Mutations in a helical minibinder against CutA

The target was the divalent-cation tolerance protein CutA from Alphaproteobacteria. Its site was a mostly helical surface, where a stretch of acidic side chains lay beside a small hydrophobic patch. All structures and binding effects described here were predicted by computation, and none was measured.

Target sequence: MRVLEIWINCPDDETADSIAESLIDLRLAACANKHQPVESSYRWKGNIEFEPEIPLVVKTREDLFDKIVEAVRSIHPYETPSILGVPVEFVNADYRDWVLAETS

Starting binder, 81 residues: SEQTRLVLRVMKQLVVVRSKFRDEAEAAARAGDVGGIRRALEALMRDLDGIARNSPPIIQRMVARNAARSRAKAERLIAQQ

Predicted complex (target, then binder):
Amino acid sequence: MRVLEIWINCPDDETADSIAESLIDLRLAACANKHQPVESSYRWKGNIEFEPEIPLVVKTREDLFDKIVEAVRSIHPYETPSILGVPVEFVNADYRDWVLAETS
Amino acid sequence: SEQTRLVLRVMKQLVVVRSKFRDEAEAAARAGDVGGIRRALEALMRDLDGIARNSPPIIQRMVARNAARSRAKAERLIAQQ
């Protein structure tokens, strides 16, 4: 079982806080890192837009991705939230074992 | 599961009530209105009490953590006036 790193861009602290807390309380994630705000740049309806966002990163089991997407969608205000899963190729064994234990 | 659905429903409620508090408290702070910051916090605490009332312990702990964060934010805003 691989550890999965999931990146979720949130529009504000309140959204990031609620997502992180629910994923940990539900044992869908072992931990969460709420980052400092970033400036997101993107093309939207023909224009380049700039918006502040708060990246939230969680560590979890690879097989929980779909459940996490469902949970995040129930809280996140966007119609199309950014939820990206990155498999962890290298991890120290005791950290992986802790992640698996906390998401059981 | 039932607990999963409850947690997610409550967390969505928490986004709503805390975002309202943020907007009201920050508007009061821009106006130099310390009393407005305090009133926004009091309104949030009433909302949080309503959510926690007759709730399972997991929900009560969730609400308590969110109350503490919001109190800390109000204190920071007041300290900046």

On the binder's first helix, Thr4, Val7, Leu8 and Met11 covered the patch formed by target Leu26, Ala71 and Ile75, while Arg18 and Arg22 reached target Asp12, Glu14 and Asp17. From its third helix, Arg65, Asn66 and Arg69 met target Asp17, Glu21 and Asp25.

The predicted outcome for Q3M/R22Y/R69N, compared with the starting design, was a large loss of binding. Binder Gln3 had made no lasting contact, but Arg22 had formed salt bridges with target Asp12 and Glu14, and Arg69 with target Asp17 and Glu21. The mutant could not be placed reliably, plausibly because neutral side chains no longer complemented those acids.

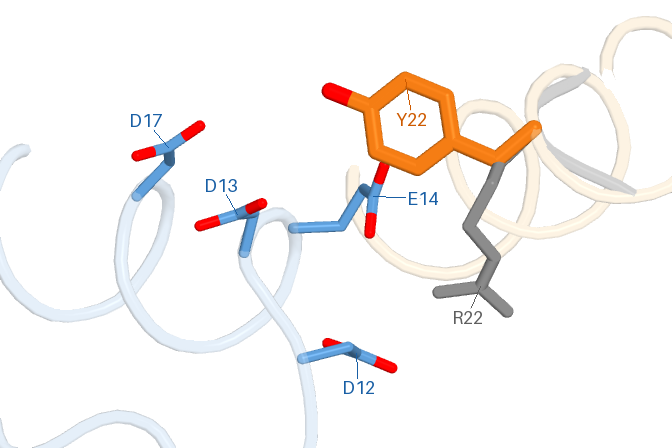
R22Y near target Asp12, Asp13, Glu14 and Asp17, with the mutant laid onto the earlier pose, the old side chain in gray, the new in orange and target residues in blue. Only one of the repeated predictions is pictured each time, with dashes for its possible hydrogen bonds; the description keeps to bonds found in a majority of the models.

With M11N, the modelled complex was more stable. Binder Met11 had rested against target Ser18, Glu21, Ser22 and Ile75. Asparagine kept the packing and backbone hydrogen bond to Ser18 and added a hydrogen bond to Ser22, suggesting that a shorter, polar residue suited the space beside these serines. This mutant became the running best.

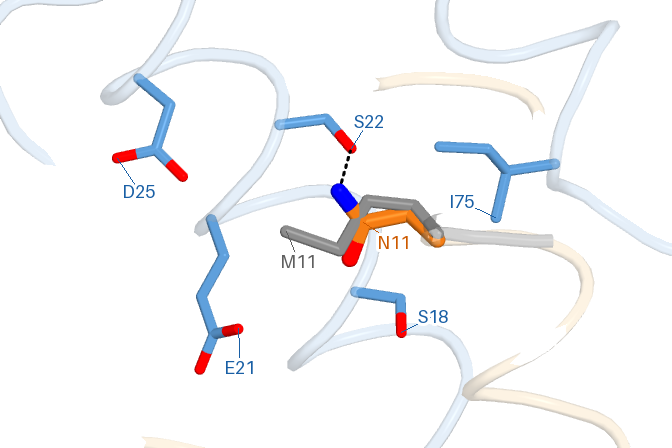
M11N among target Ser18, Glu21, Ser22, Asp25 and Ile75.

Once R65N was in the sequence, predicted affinity was lower. Binder Arg65 had formed a salt bridge with target Asp25, whereas asparagine only grazed target Glu21. It probably lacked both the charge and the reach for this position, and the arginine was retained.

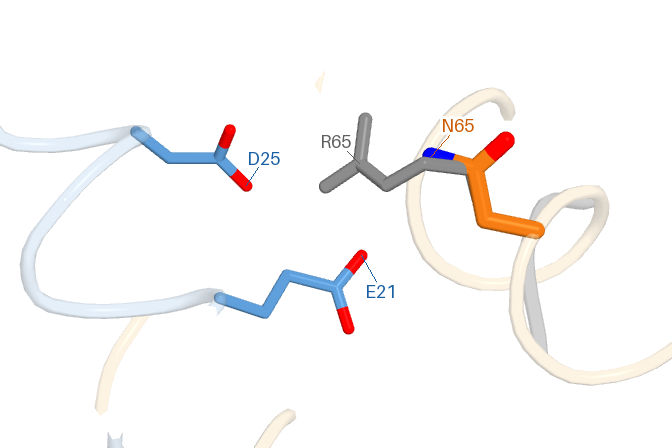
R65N beside target Glu21 and Asp25.

The next mutant carried Q80E, and its computed affinity held about steady. Neither glutamine nor glutamate made a persistent target contact from this end of the binder's third helix. The mutation was not kept.

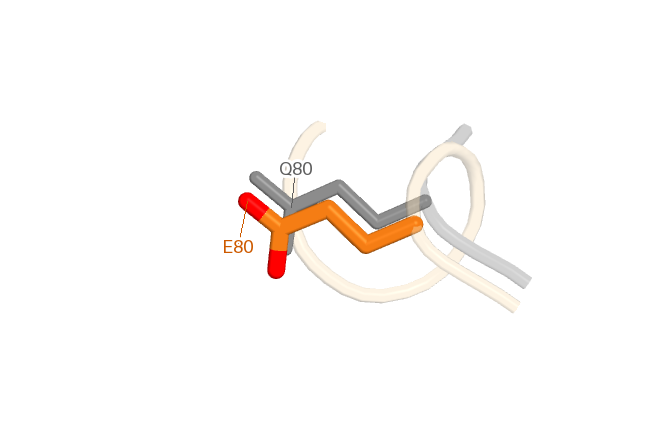
Q80E, with no target residue near enough to draw.

When L6E/D47E/D49E was introduced, the complex was predicted to be about as tight as before. Binder position 6 on the first helix and positions 47 and 49 on the second stayed out of the interface in both versions, and the running best stood.

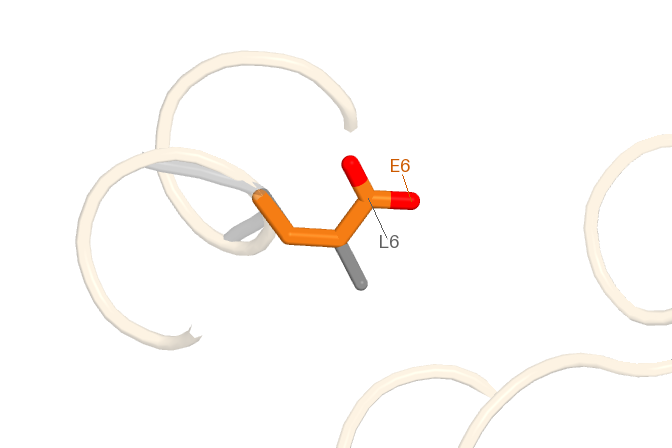
L6E, with no target residue within drawing range.

For K12L/L14Q/R18Y, the computed result was a large loss of binding against the running best. Binder Lys12 had only brushed target Ser74 and Ile75, as Leu14 had target Ser18, but Arg18 had lain against target Glu14 and paired with Asp17. No dependable pose emerged for the mutant. Loss of that salt bridge was a likely contributor, although the three mutations could not be separated.

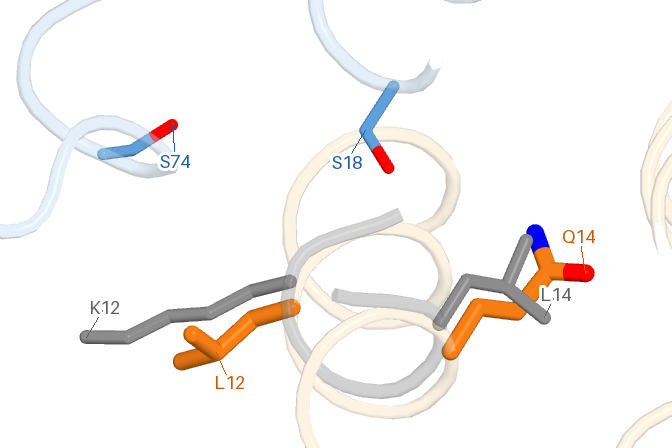
K12L and L14Q near target Ser18 and Ser74.

After the binder acquired S19E/R22I/R69M, the complex was predicted to be far less stable. Hydrophobic residues replaced the arginines that had paired with target Asp12, Glu14, Asp17 and Glu21, and a negative charge replaced binder Ser19 at the edge of target Asp12 and Glu14. Lost attraction and added repulsion could both have mattered, but the mutant's placement was too uncertain to show new contacts.

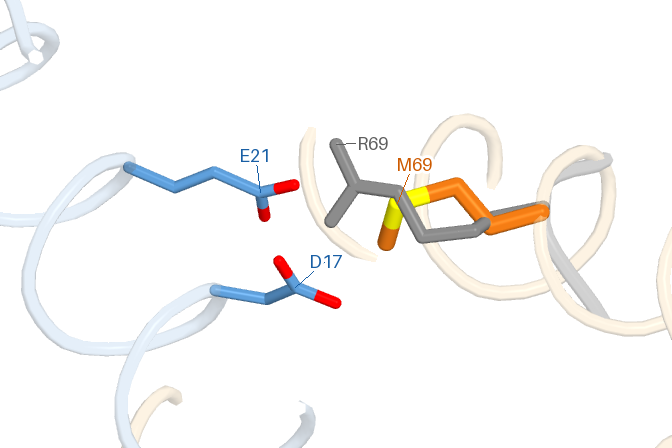
R69M near target Asp17 and Glu21, with the mutant laid onto the earlier pose.

With L6E alone in the sequence, expected affinity was essentially unchanged. As in the earlier combination, neither residue at binder position 6 engaged the target, and the leucine stayed.

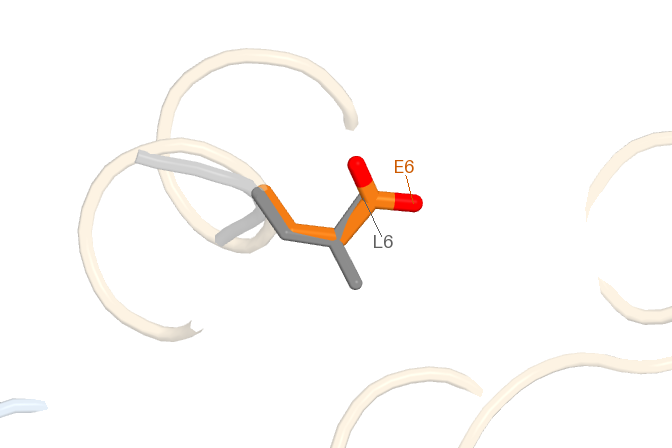
L6E, with no target residue close enough to appear.

The binder was next modified by T4E/R18W/R69K, and its predicted affinity fell sharply. Binder Thr4 had leaned on target Leu26, while Arg18 and Arg69 had both paired with target Asp17. The mutant yielded no trustworthy pose. Tryptophan removed a positive charge, lysine kept one with different hydrogen-bonding geometry, and glutamate put a charge beside a nonpolar side chain, so any of them might have contributed.

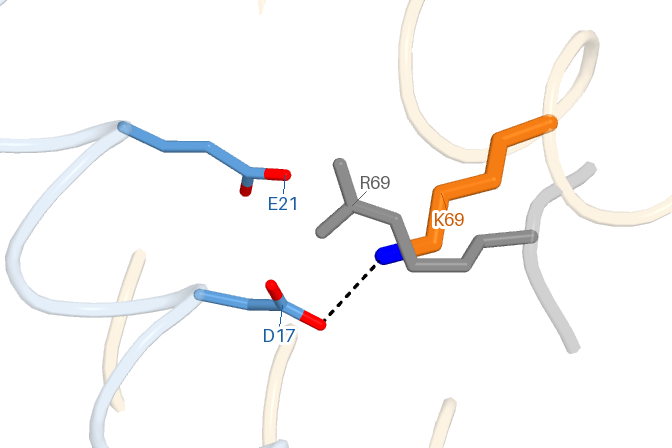
R69K beside target Asp17 and Glu21.

When D49E was introduced by itself, the modelled complex was about as tight as the running best. Lengthening this acidic side chain on the binder's second helix created no target contact, and the mutant was set aside.

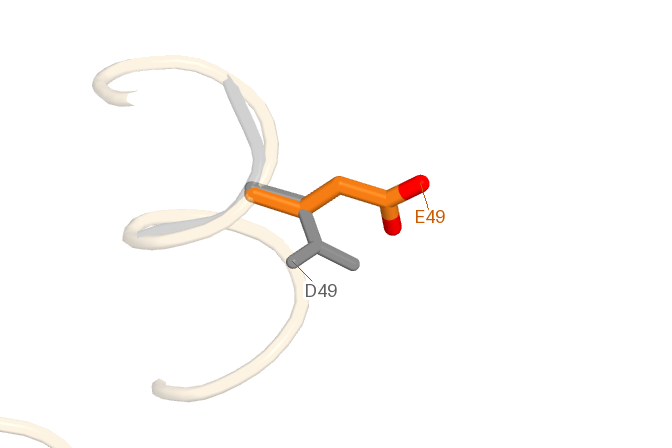
D49E, with no target residue near enough to show.

The predicted binding outcome for S19N was a large loss. Like serine, asparagine at binder position 19 made only glancing contact with target Asp12 and Glu14, so the local contacts did not explain the result. Farther along the helix, however, binder Asn11 lost its backbone hydrogen bond to target Ser18. The larger side chain may have disturbed how the helix was seated.

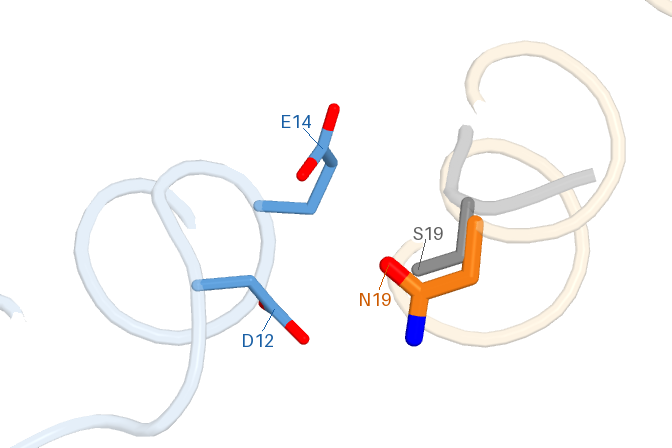
S19N near target Asp12 and Glu14.

With S19A instead, the computed complex was about as stable as the running best. Alanine lightly touched target Glu14, and the missing hydroxyl had no evident cost. Together with the asparagine result, this suggested that small size mattered more than hydrogen bonding at binder position 19. Serine was retained.

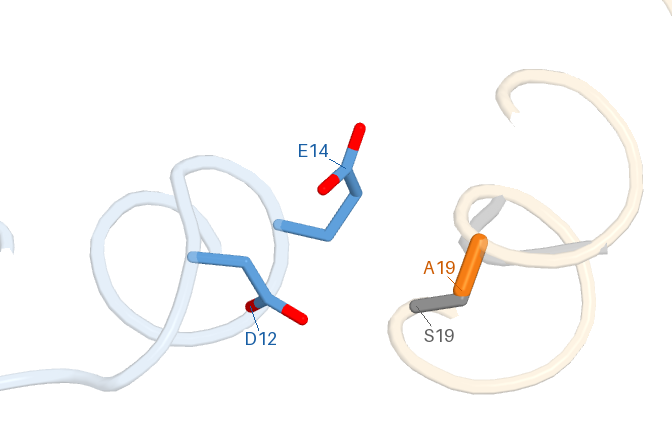
S19A near target Asp12 and Glu14.

Once N11S was in place, predicted affinity was higher. Binder Ser11 kept the backbone hydrogen bond to target Ser18 and met target Ile75, while giving up asparagine's packing against Ser18 and its hydrogen bond to target Ser22. That bond was evidently dispensable, and decreasing bulk offered a better explanation for both gains at this position. The mutant became the running best.

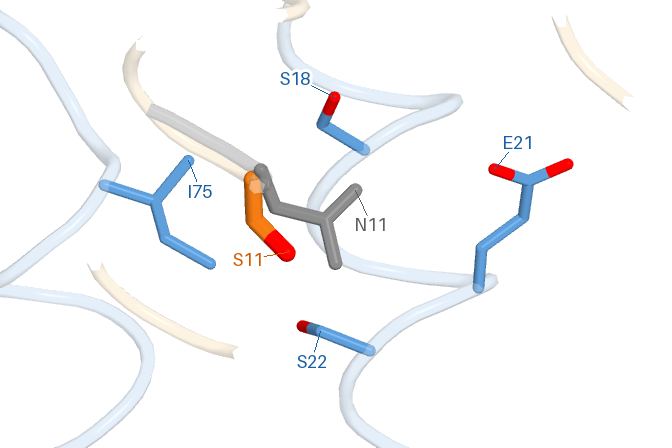
N11S among target Ser18, Glu21, Ser22 and Ile75.

The binder then received S11G/D49E/N66S, and its computed affinity rose. Binder Gly11 lost the contact with target Ile75 but preserved the backbone hydrogen bond to target Ser18. Binder Ser66 gave up asparagine's hydrogen bond to target Glu21, against which binder Arg65 now settled, and Glu49 remained outside the interface. Smaller residues at 11 and 66 may have allowed a closer fit, though neither mutation was isolated; D49E alone had earlier made little difference. All three were carried forward in the running best.

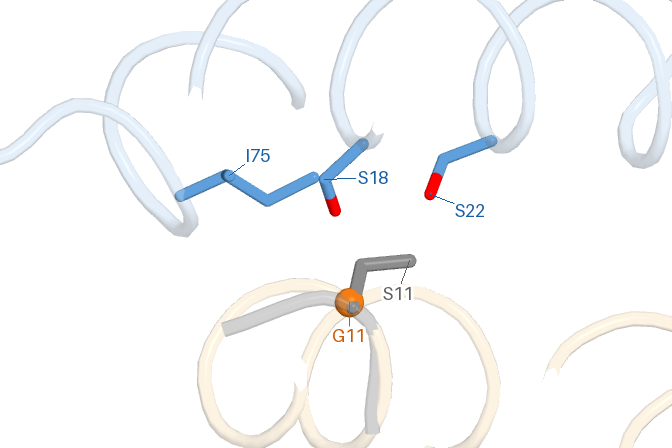
S11G beside target Ser18, Ser22 and Ile75.

When K12R/R18M/R22Y was introduced, the predicted complex was much weaker. The binder also adopted a different pose. Its Arg18 and Arg22 had held target Asp12, Glu14 and Asp17, whereas Met18 lay against target Glu70, and Tyr22 against target Lys67 and Glu70. Binder position 12 made only faint contacts before and after. The shift suggested that the lost salt bridges had helped to fix the binder's orientation.

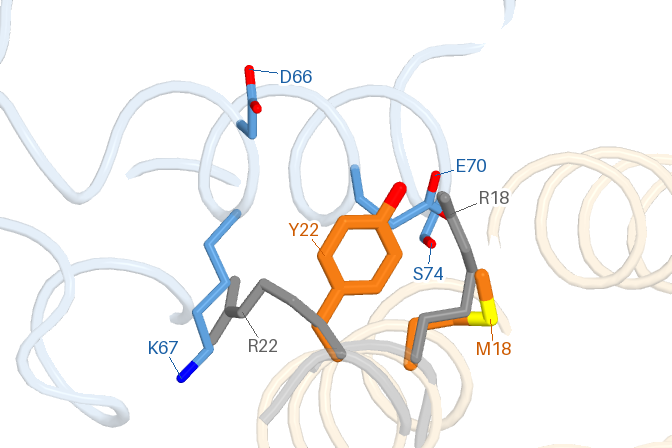
R22Y and R18M near target Asp66, Lys67, Glu70 and Ser74, with the earlier binder laid onto the mutant's pose.

Against the running best, L8N brought a large loss in predicted binding. Binder Leu8 had nestled against target Leu26 and Ala71. Asparagine kept Ala71 and reached target Ser74 but lost Leu26, and a new contact between binder Ile58 and target Asp25 did not compensate. A polar amide was probably a poor substitute for leucine on this hydrophobic patch.

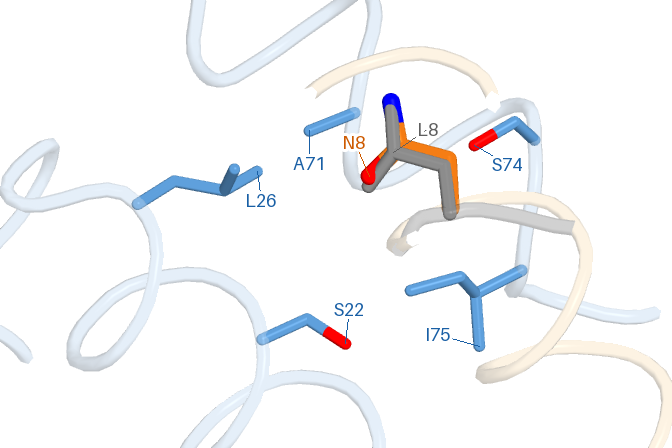
L8N among target Ser22, Leu26, Ala71, Ser74 and Ile75.

With K12R alone, the modelled complex was about as stable as before. Arginine skimmed target Ser74, Ile75 and Ser18 as lysine had, adding only a light touch on target His76. This pointed to R18M and R22Y, singly or together, as the source of the earlier triple mutant's loss. Binder Lys12 was retained.

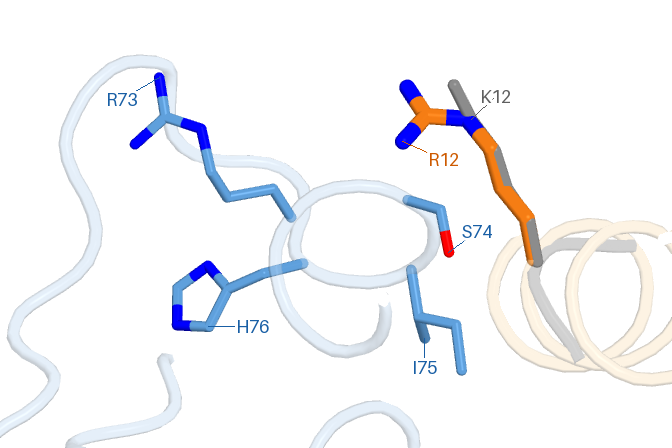
K12R near target Arg73, Ser74, Ile75 and His76.

Once R69N was in the sequence by itself, expected affinity was lower. Binder Arg69 had bridged target Asp17 and Glu21, despite lying near the positive charge of target Lys34, while asparagine scarcely reached Glu21. Binder Arg18 gained a salt bridge to target Glu21 but stopped packing against Glu14, and binder Arg65 lost both its packing and its salt bridge with Glu21. The arginines thus appeared to act as a network, and the mutation was dropped.

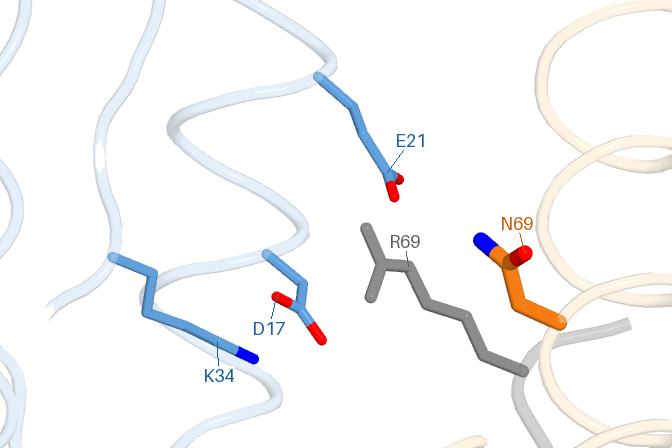
R69N beside target Asp17, Glu21 and Lys34.

The binder was modified by T4A, and its predicted affinity stayed roughly level. Alanine sat against target Leu26 as threonine had, suggesting that this contact needed neither the hydroxyl nor the branch. Threonine was kept.

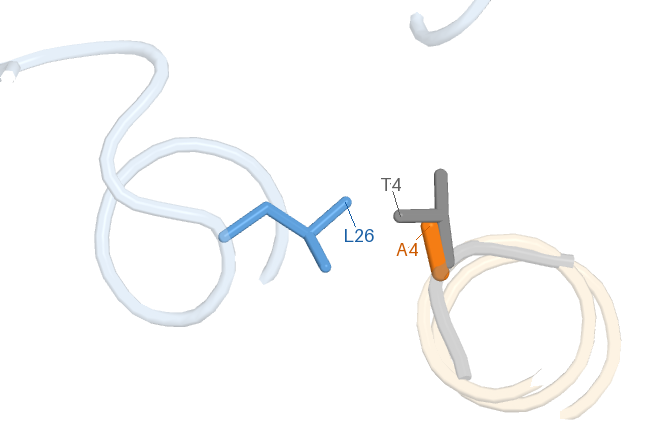
T4A beside target Leu26.

The best design overall differed from the start by M11G/D49E/N66S. It was predicted to bind far better than the starting binder, and its interface was modelled with confidence.

Final sequence: SEQTRLVLRVGKQLVVVRSKFRDEAEAAARAGDVGGIRRALEALMRDLEGIARNSPPIIQRMVARSAARSRAKAERLIAQQ

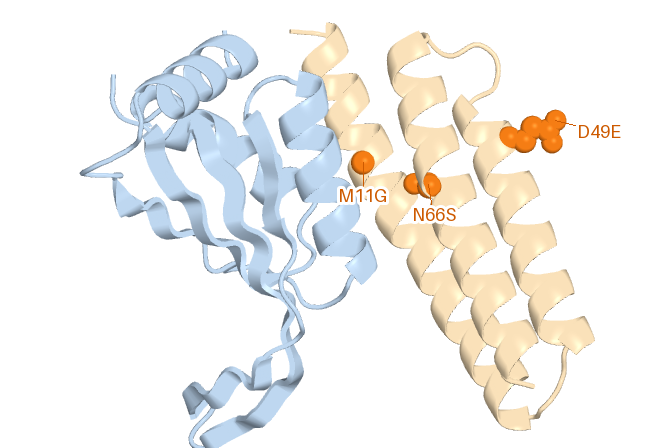
The whole final complex, with the target in pale blue, the binder in pale orange and side chains that differ from the start as orange spheres.

On the acidic part of this target, the predictions favored long, positively charged side chains. Binder Arg18 paired with target Asp17, Arg22 with target Asp12 and Glu14, Arg65 with target Glu21 and Asp25, and Arg69 with target Asp17 and Glu21. Single mutations supported the arginines at 65 and 69. Those at 18 and 22 were replaced only in combinations, each of which brought a large predicted loss.

Around target Leu26 and Ala71, the predictions favored hydrophobic cover from binder Leu8, accompanied by Val7, which was never varied, and by either threonine or alanine at position 4. Opposite target Ser18 they favored a very small residue at binder position 11 with its backbone hydrogen bond intact: serine helped by itself, and glycine did better in a design that also had Ser66. Binder position 19 accepted serine or alanine. The changes to avoid were neutralizing the interface arginines, making position 8 polar and adding bulk at 11 or 19, while acidic substitutions away from the interface made little predicted difference.